# A minibinder against a Chloroflexota cupin domain

## The starting design

The target was a cupin type-2 domain-containing protein from Chloroflexota, possibly one domain of a longer chain.

Target sequence: MPIIKKTDILNDDSSGNIIKSLARGELGATNLTVSEITVPPGNAVNVHIHPGHEECMIILNGKFKSLMGDKTEMVESGDIIIAPDGVPHGLENISNNNATFIAIFPTIDVQREWV

Starting binder sequence: DRERFRAQMRIAAEVHRSGLDDIAERGRETGDLRAARRNARNARKNHRRNAREIREDYRASERGLPPPPRINV

The 73-residue binder met the target with two helices and a C-terminal loop. On helix 1, Gln8 and Ile11 lay against the target's Trp114–Val115 tail, while Asp22 and Ile23 rested on target Ile94. Helix 2 ran from target Pro41 and Gly42, past target Asn46, to Trp114. The binder's loop reached target Arg112 and tucked Val73 against target Ile19, Ile37 and Val45.

All structures and effects on binding came from computation, not from experiment. Each mutant carried one swap in the binder and was compared with the running best.

## Helix 1 near target Ile94

The swap p.Gly19Met was expected to enhance affinity greatly. Binder Gly19 had only grazed target Glu92, whereas methionine lay against target Gly42, Ala44, Glu92 and Ile94. Its flexible, nonpolar side chain probably filled space that glycine left empty, and methionine also suits a helix better. Elsewhere, binder Arg4 gained a salt bridge to target Glu113, and binder Ser18 lost its hydrogen bond to target Lys65. This mutant became the running best, and Met19 was carried forward.

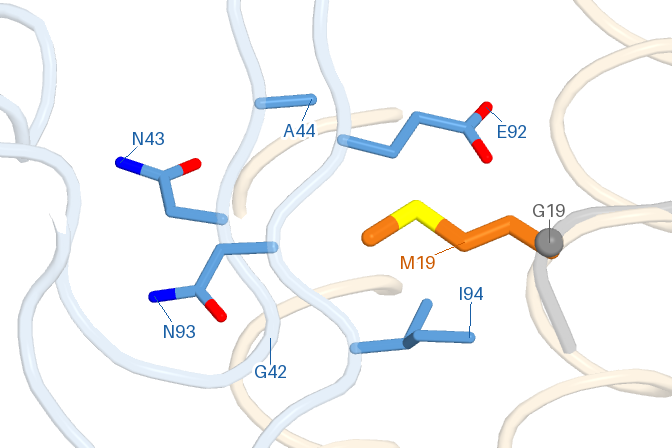
Close-up of p.Gly19Met, with the old residue in gray, the new one in orange, and target Gly42, Asn43, Ala44, Glu92, Asn93 and Ile94 in blue. Here and below, any dashes link polar atoms that lie close in one sampled model; the text follows the consensus of the predictions, so the two can differ.

## Helix 2 along target Asn46 and Trp114

With p.Glu53Gln, affinity was expected to fall sharply. In the running best, binder Glu53 formed a salt bridge with target Arg112 and leaned on Trp114. The mutant could not be placed on the target with confidence. Glutamine is nearly the same size as glutamate but neutral, so the lost charge was the likely cause.

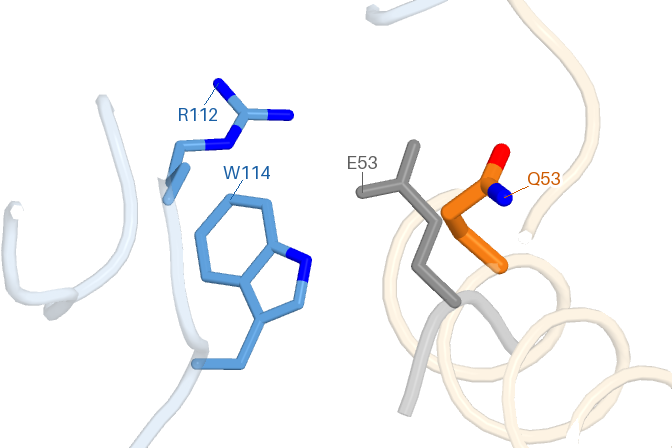
The p.Glu53Gln swap beside target Arg112 and Trp114.

A large reduction in affinity was expected from p.Asn46Arg. Binder Asn46 had touched target Asn43 and hydrogen-bonded to the target's own Asn46. No reliable complex emerged with arginine, whose long, charged side chain may not have fitted where a short amide did.

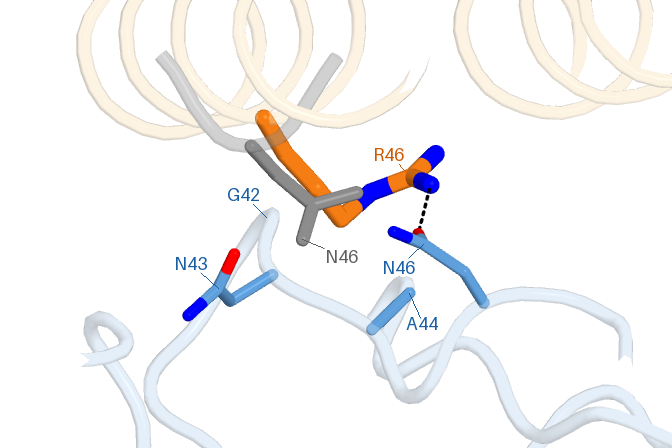
Binder p.Asn46Arg shown with target Gly42, Asn43, Ala44 and Asn46.

The p.Glu53Arg mutant was expected to reduce affinity severely, and its position on the target was uncertain. The swap put a positive charge where glutamate had paired with target Arg112. Together with the glutamine result, this suggested that the site favored an acid.

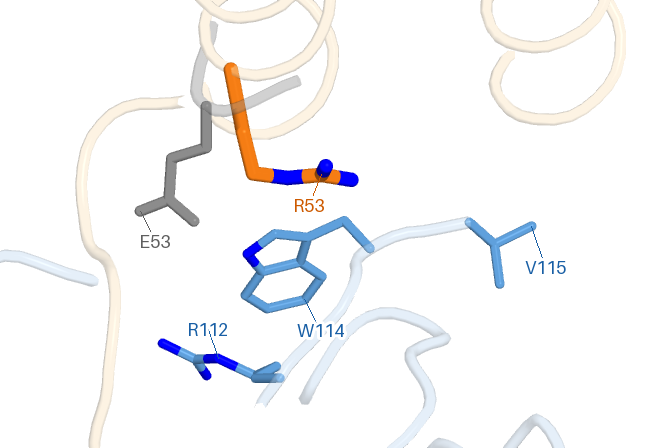
Target Arg112, Trp114 and Val115 around p.Glu53Arg.

For p.Asp57Ser, the expectation was reduced affinity. Binder Asp57 had hydrogen-bonded to target Trp114, which serine merely touched. Binder Gln8 also lost its bond to the Trp114 backbone, and the salt bridges from binder Arg4 and Glu53 disappeared. A new contact between binder Val73 and target Phe105 did not compensate. The aspartate may have helped hold the target's tail in place.

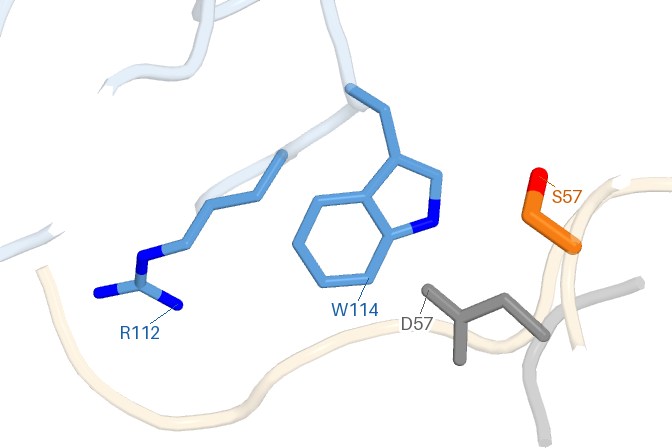
The p.Asp57Ser swap with target Arg112 and Trp114.

Affinity was expected to drop steeply with p.Ile54Lys. Lysine still lay against target Trp114, as isoleucine had, but binder Glu53 lost its salt bridge to target Arg112, while binder Ser18 regained its bond to target Lys65. A charged side chain was probably a poor substitute for a compact hydrophobic one beside the indole ring.

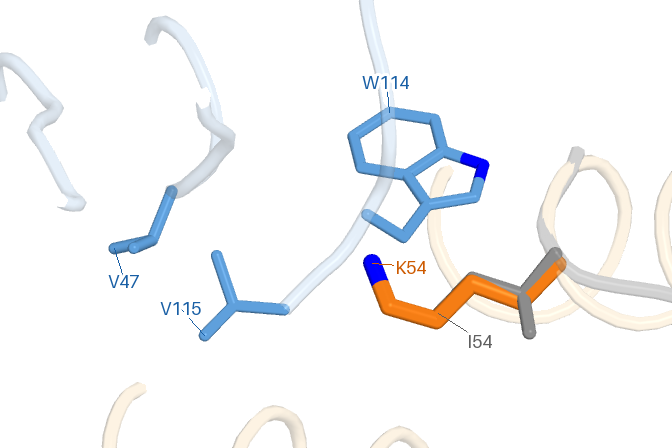
Binder p.Ile54Lys near target Val47, Trp114 and Val115.

The swap p.Asn46Val was expected to reduce affinity greatly, and it yielded no trustworthy arrangement of the two chains. Valine is close to asparagine in size, but its side chain cannot make the hydrogen bond to target Asn46. Since both valine and arginine fared badly, the position appeared to need short reach and polarity together.

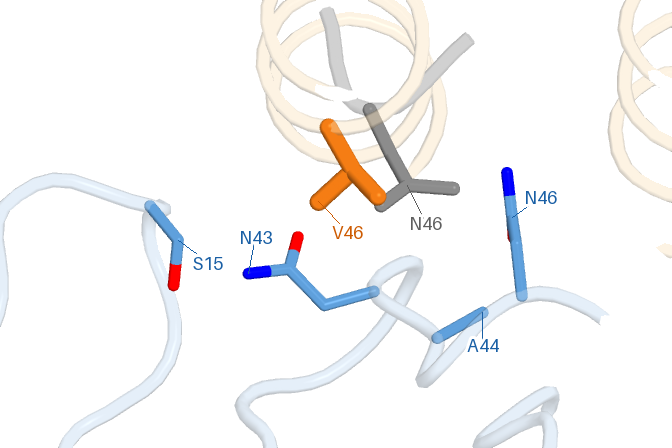
Target Ser15, Asn43, Ala44 and Asn46 around binder p.Asn46Val.

## Across the face of both helices

Little change in affinity was expected from p.Asp22Glu. Like the aspartate on helix 1, glutamate formed a salt bridge with target Lys65 and touched Ile94. It no longer sat close to the like charge of target Glu92, but binder Asn72 stopped resting on target Arg112. Either acid seemed to serve, and Asp22 stayed.

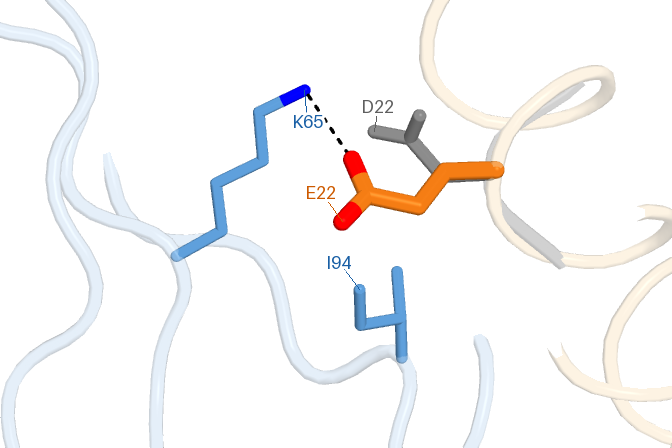
The p.Asp22Glu swap beside target Lys65 and Ile94.

The p.Ile54Tyr mutant was expected to lose a great deal of affinity. Isoleucine had nestled against target Trp114, but with tyrosine the complex could not be modelled with confidence. The ring may have been too bulky. Both lysine and tyrosine are longer and more polar than isoleucine, which pointed to a snug, nonpolar site.

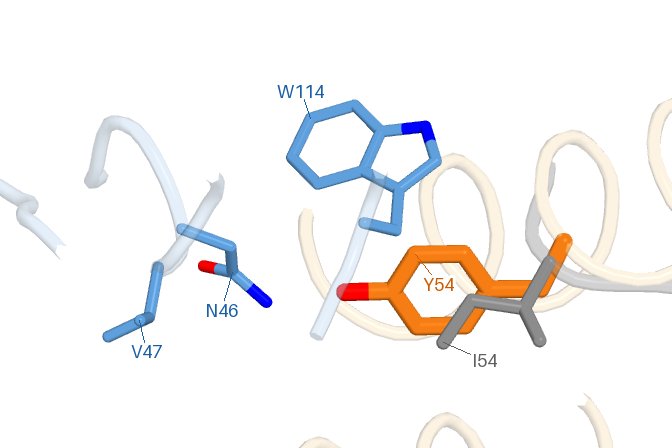
Binder p.Ile54Tyr with target Asn46, Val47 and Trp114.

For p.Arg49Lys, a large reduction in affinity was expected. Binder Arg49, on helix 2, had lain against target Ser15 and hydrogen-bonded to its backbone. Lysine kept the touch but lost the bond. As the charge was unchanged, the reach and hydrogen-bonding geometry of the guanidinium group probably mattered.

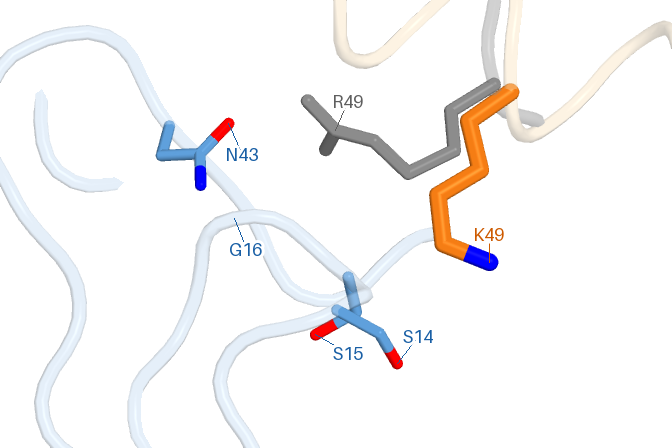
Target Ser14, Ser15, Gly16 and Asn43 near p.Arg49Lys.

Affinity was expected to stay about the same with p.Val15Glu. On helix 1, glutamate kept valine's contact with target Val47 and added a hydrogen bond to its backbone. Binder Asn46 came to touch target Ala44, while binder Asn72 no longer leaned on target Arg112. The cost of taking a charge partly out of water may have offset the new bond, and Val15 was retained.

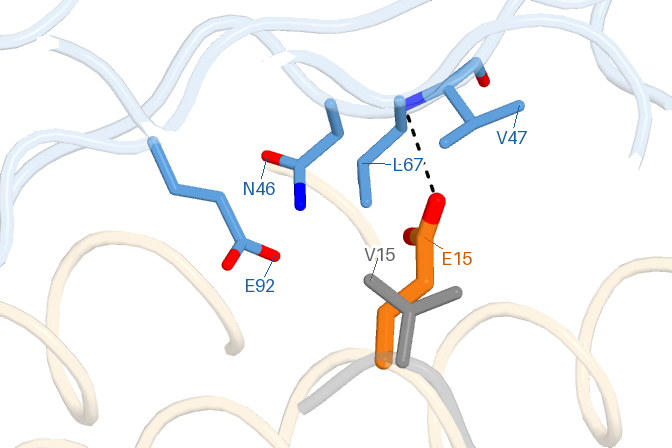
The p.Val15Glu swap among target Asn46, Val47, Leu67 and Glu92.

## The two ends of the binder

The swap p.Ile71Val was expected to leave affinity essentially unchanged. In the binder's loop, isoleucine had touched target Asp12 and Ile19, and the shorter valine reached only Asp12. The contact with target Ile19 thus seemed to contribute little. The running best kept Ile71.

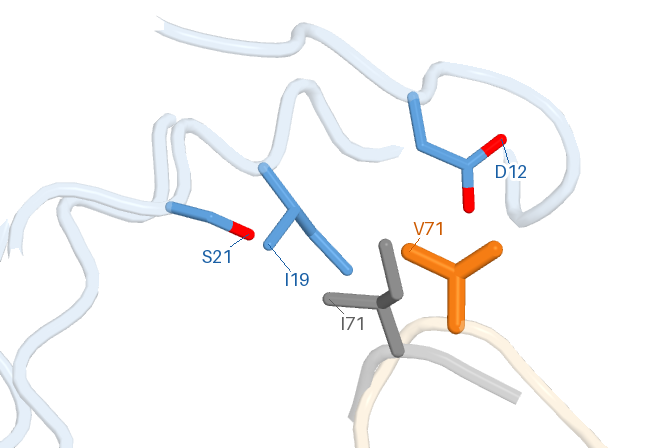
Binder p.Ile71Val with target Asp12, Ile19 and Ser21.

With p.Arg4Phe, affinity was expected to fall greatly. Arginine, near the start of helix 1, had paired with target Glu113, whereas phenylalanine only brushed Trp114. Binder Gln8 no longer rested on Trp114, Asp57 lost its bond to that residue, and Glu53 lost its salt bridge, although Ser18 bonded to target Lys65 again. Removing the charge pair may have loosened the target's whole tail.

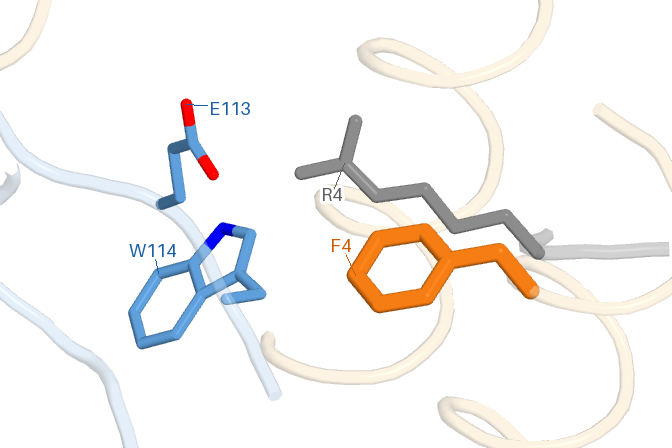
The p.Arg4Phe swap beside target Glu113 and Trp114.

Reduced affinity was the expectation for p.Arg4Tyr. Tyrosine touched target Glu113 and hydrogen-bonded to it, replacing the salt bridge, but binder Gln8 again stopped resting on target Trp114 and binder Asp57 lost its bond there. The hydroxyl probably recovered part of what arginine offered, which would explain a milder loss than with phenylalanine.

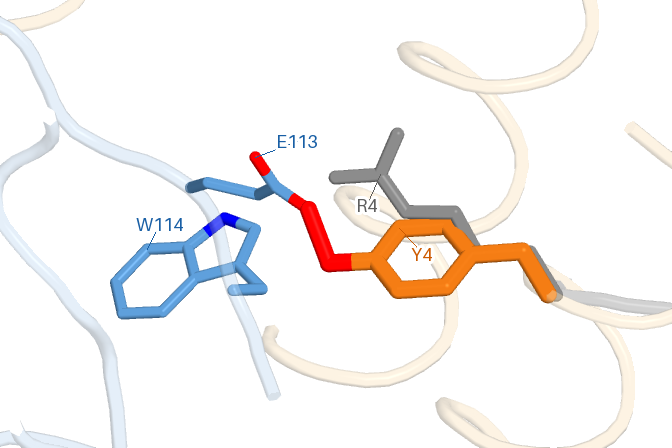
Target Glu113 and Trp114 next to p.Arg4Tyr.

## The middle of helix 2 and the rim of the interface

The p.Asn50His mutant was expected to enhance affinity. Binder Asn50 had touched only target Asn46, while histidine kept that contact and also reached Trp114. The imidazole ring plausibly suited a spot between an amide and an indole, being both polar and aromatic. This mutant became the running best, carrying His50 forward alongside Met19.

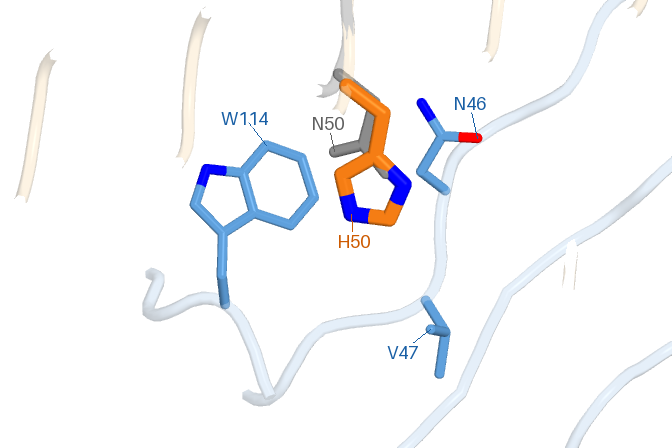
Binder p.Asn50His with target Asn46, Val47 and Trp114.

No appreciable change in affinity was expected from p.Ser18Glu, and it was not adopted. Binder Ser18 had been in marginal contact with target Lys65, and glutamate found no lasting partner despite that nearby positive charge. Binder Asn72 gained a hydrogen bond to the backbone of target Val110, without evident benefit.

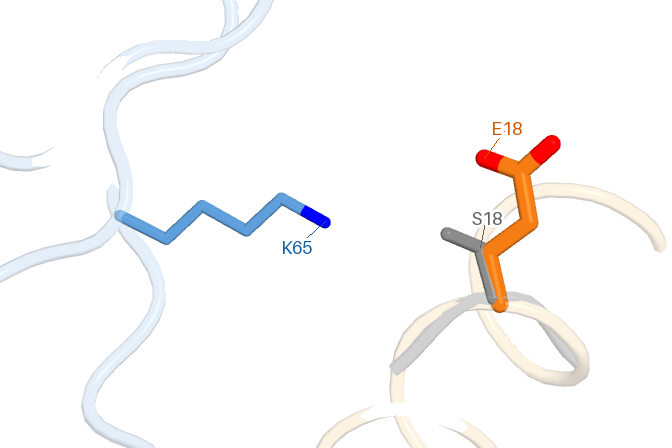
The p.Ser18Glu swap and target Lys65.

For p.Asn72Gln, affinity was expected to hold steady. Both amides lay against target Arg112 and hydrogen-bonded to it, so the binder's loop apparently accommodated the extra length. Binder Arg26 also gained a bond to target Asn96, but Asn72 remained in the running best.

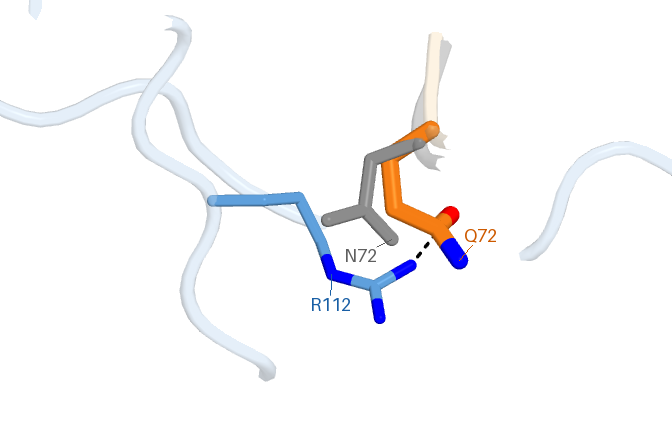
Binder p.Asn72Gln beside target Arg112.

The swap p.Glu25Ala was expected to make little difference to affinity and was not kept. Neither side chain at this helix 1 position made sustained contact with the target, which probably explained the tolerance. As with p.Ser18Glu, binder Asn72 picked up a bond to the backbone of target Val110.

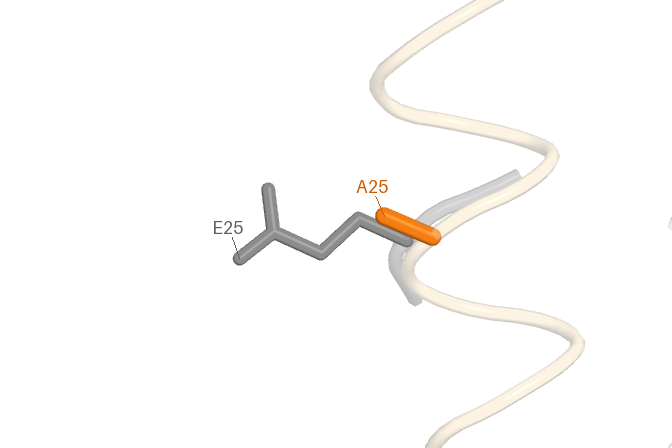
Close-up of p.Glu25Ala, with no target residue near enough to be drawn.

Affinity was expected to remain much the same with p.Arg4Lys, so Arg4 stayed. Lysine preserved the salt bridge to target Glu113. Set against the two aromatic swaps, this suggested that a positive charge on a flexible side chain was what the position needed.

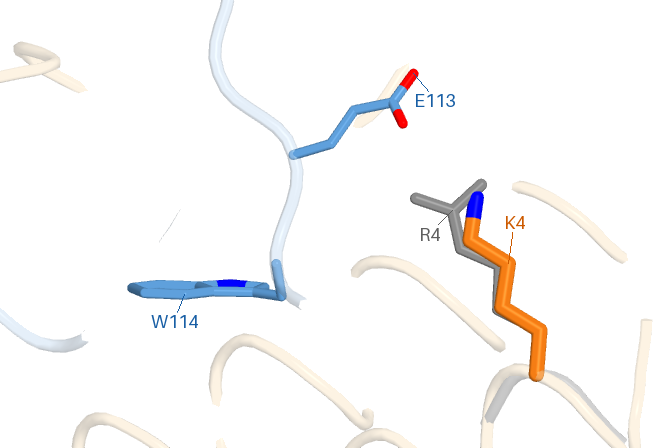
The p.Arg4Lys swap with target Glu113 and Trp114.

## The resulting design

The best design overall combined p.Gly19Met and p.Asn50His. Its interface was modelled with confidence, and its affinity was expected to be greatly enhanced over the start.

Final binder sequence: DRERFRAQMRIAAEVHRSMLDDIAERGRETGDLRAARRNARNARKNHRRHAREIREDYRASERGLPPPPRINV

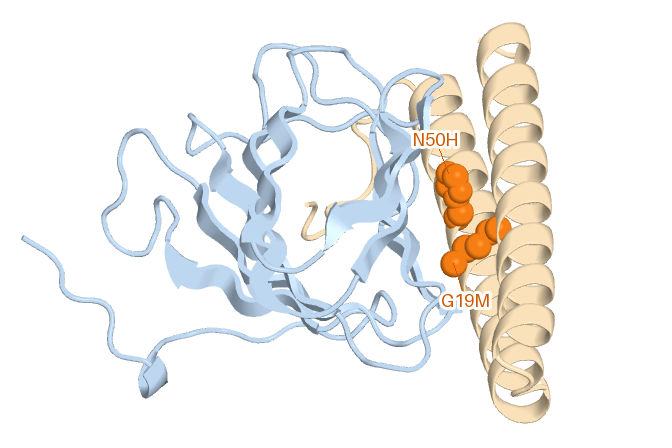
The whole final complex, with the target in pale blue, the binder in pale orange and the side chains that differ from the start as orange spheres.

## What the target wanted from a binder

The predictions favored filling space in two places: methionine at binder position 19, against target Gly42, Ala44, Glu92 and Ile94, and histidine at binder position 50, between target Asn46 and Trp114.

Around the target's Arg112–Trp114 stretch, they favored arginine or lysine at binder position 4, a compact hydrophobic isoleucine at 54, and acids at 53 and 57. The case for those acids rested on the swaps, since the Glu53 salt bridge and Asp57 hydrogen bond were not seen in the final model. Along helix 2, the predictions also favored Asn46 for its short amide and Arg49 for its bond to the backbone of target Ser15.

Binder positions 15, 18, 22, 25, 71 and 72 each tolerated the one swap tried. Binder Gln8, Asn39, Asn42 and Val73 kept their main contacts from start to finish but were never varied. The changes to avoid, by these predictions, were aromatic rings at 4, arginine or valine at 46, lysine at 49, lysine or tyrosine at 54, and loss of the acid at 53 or 57.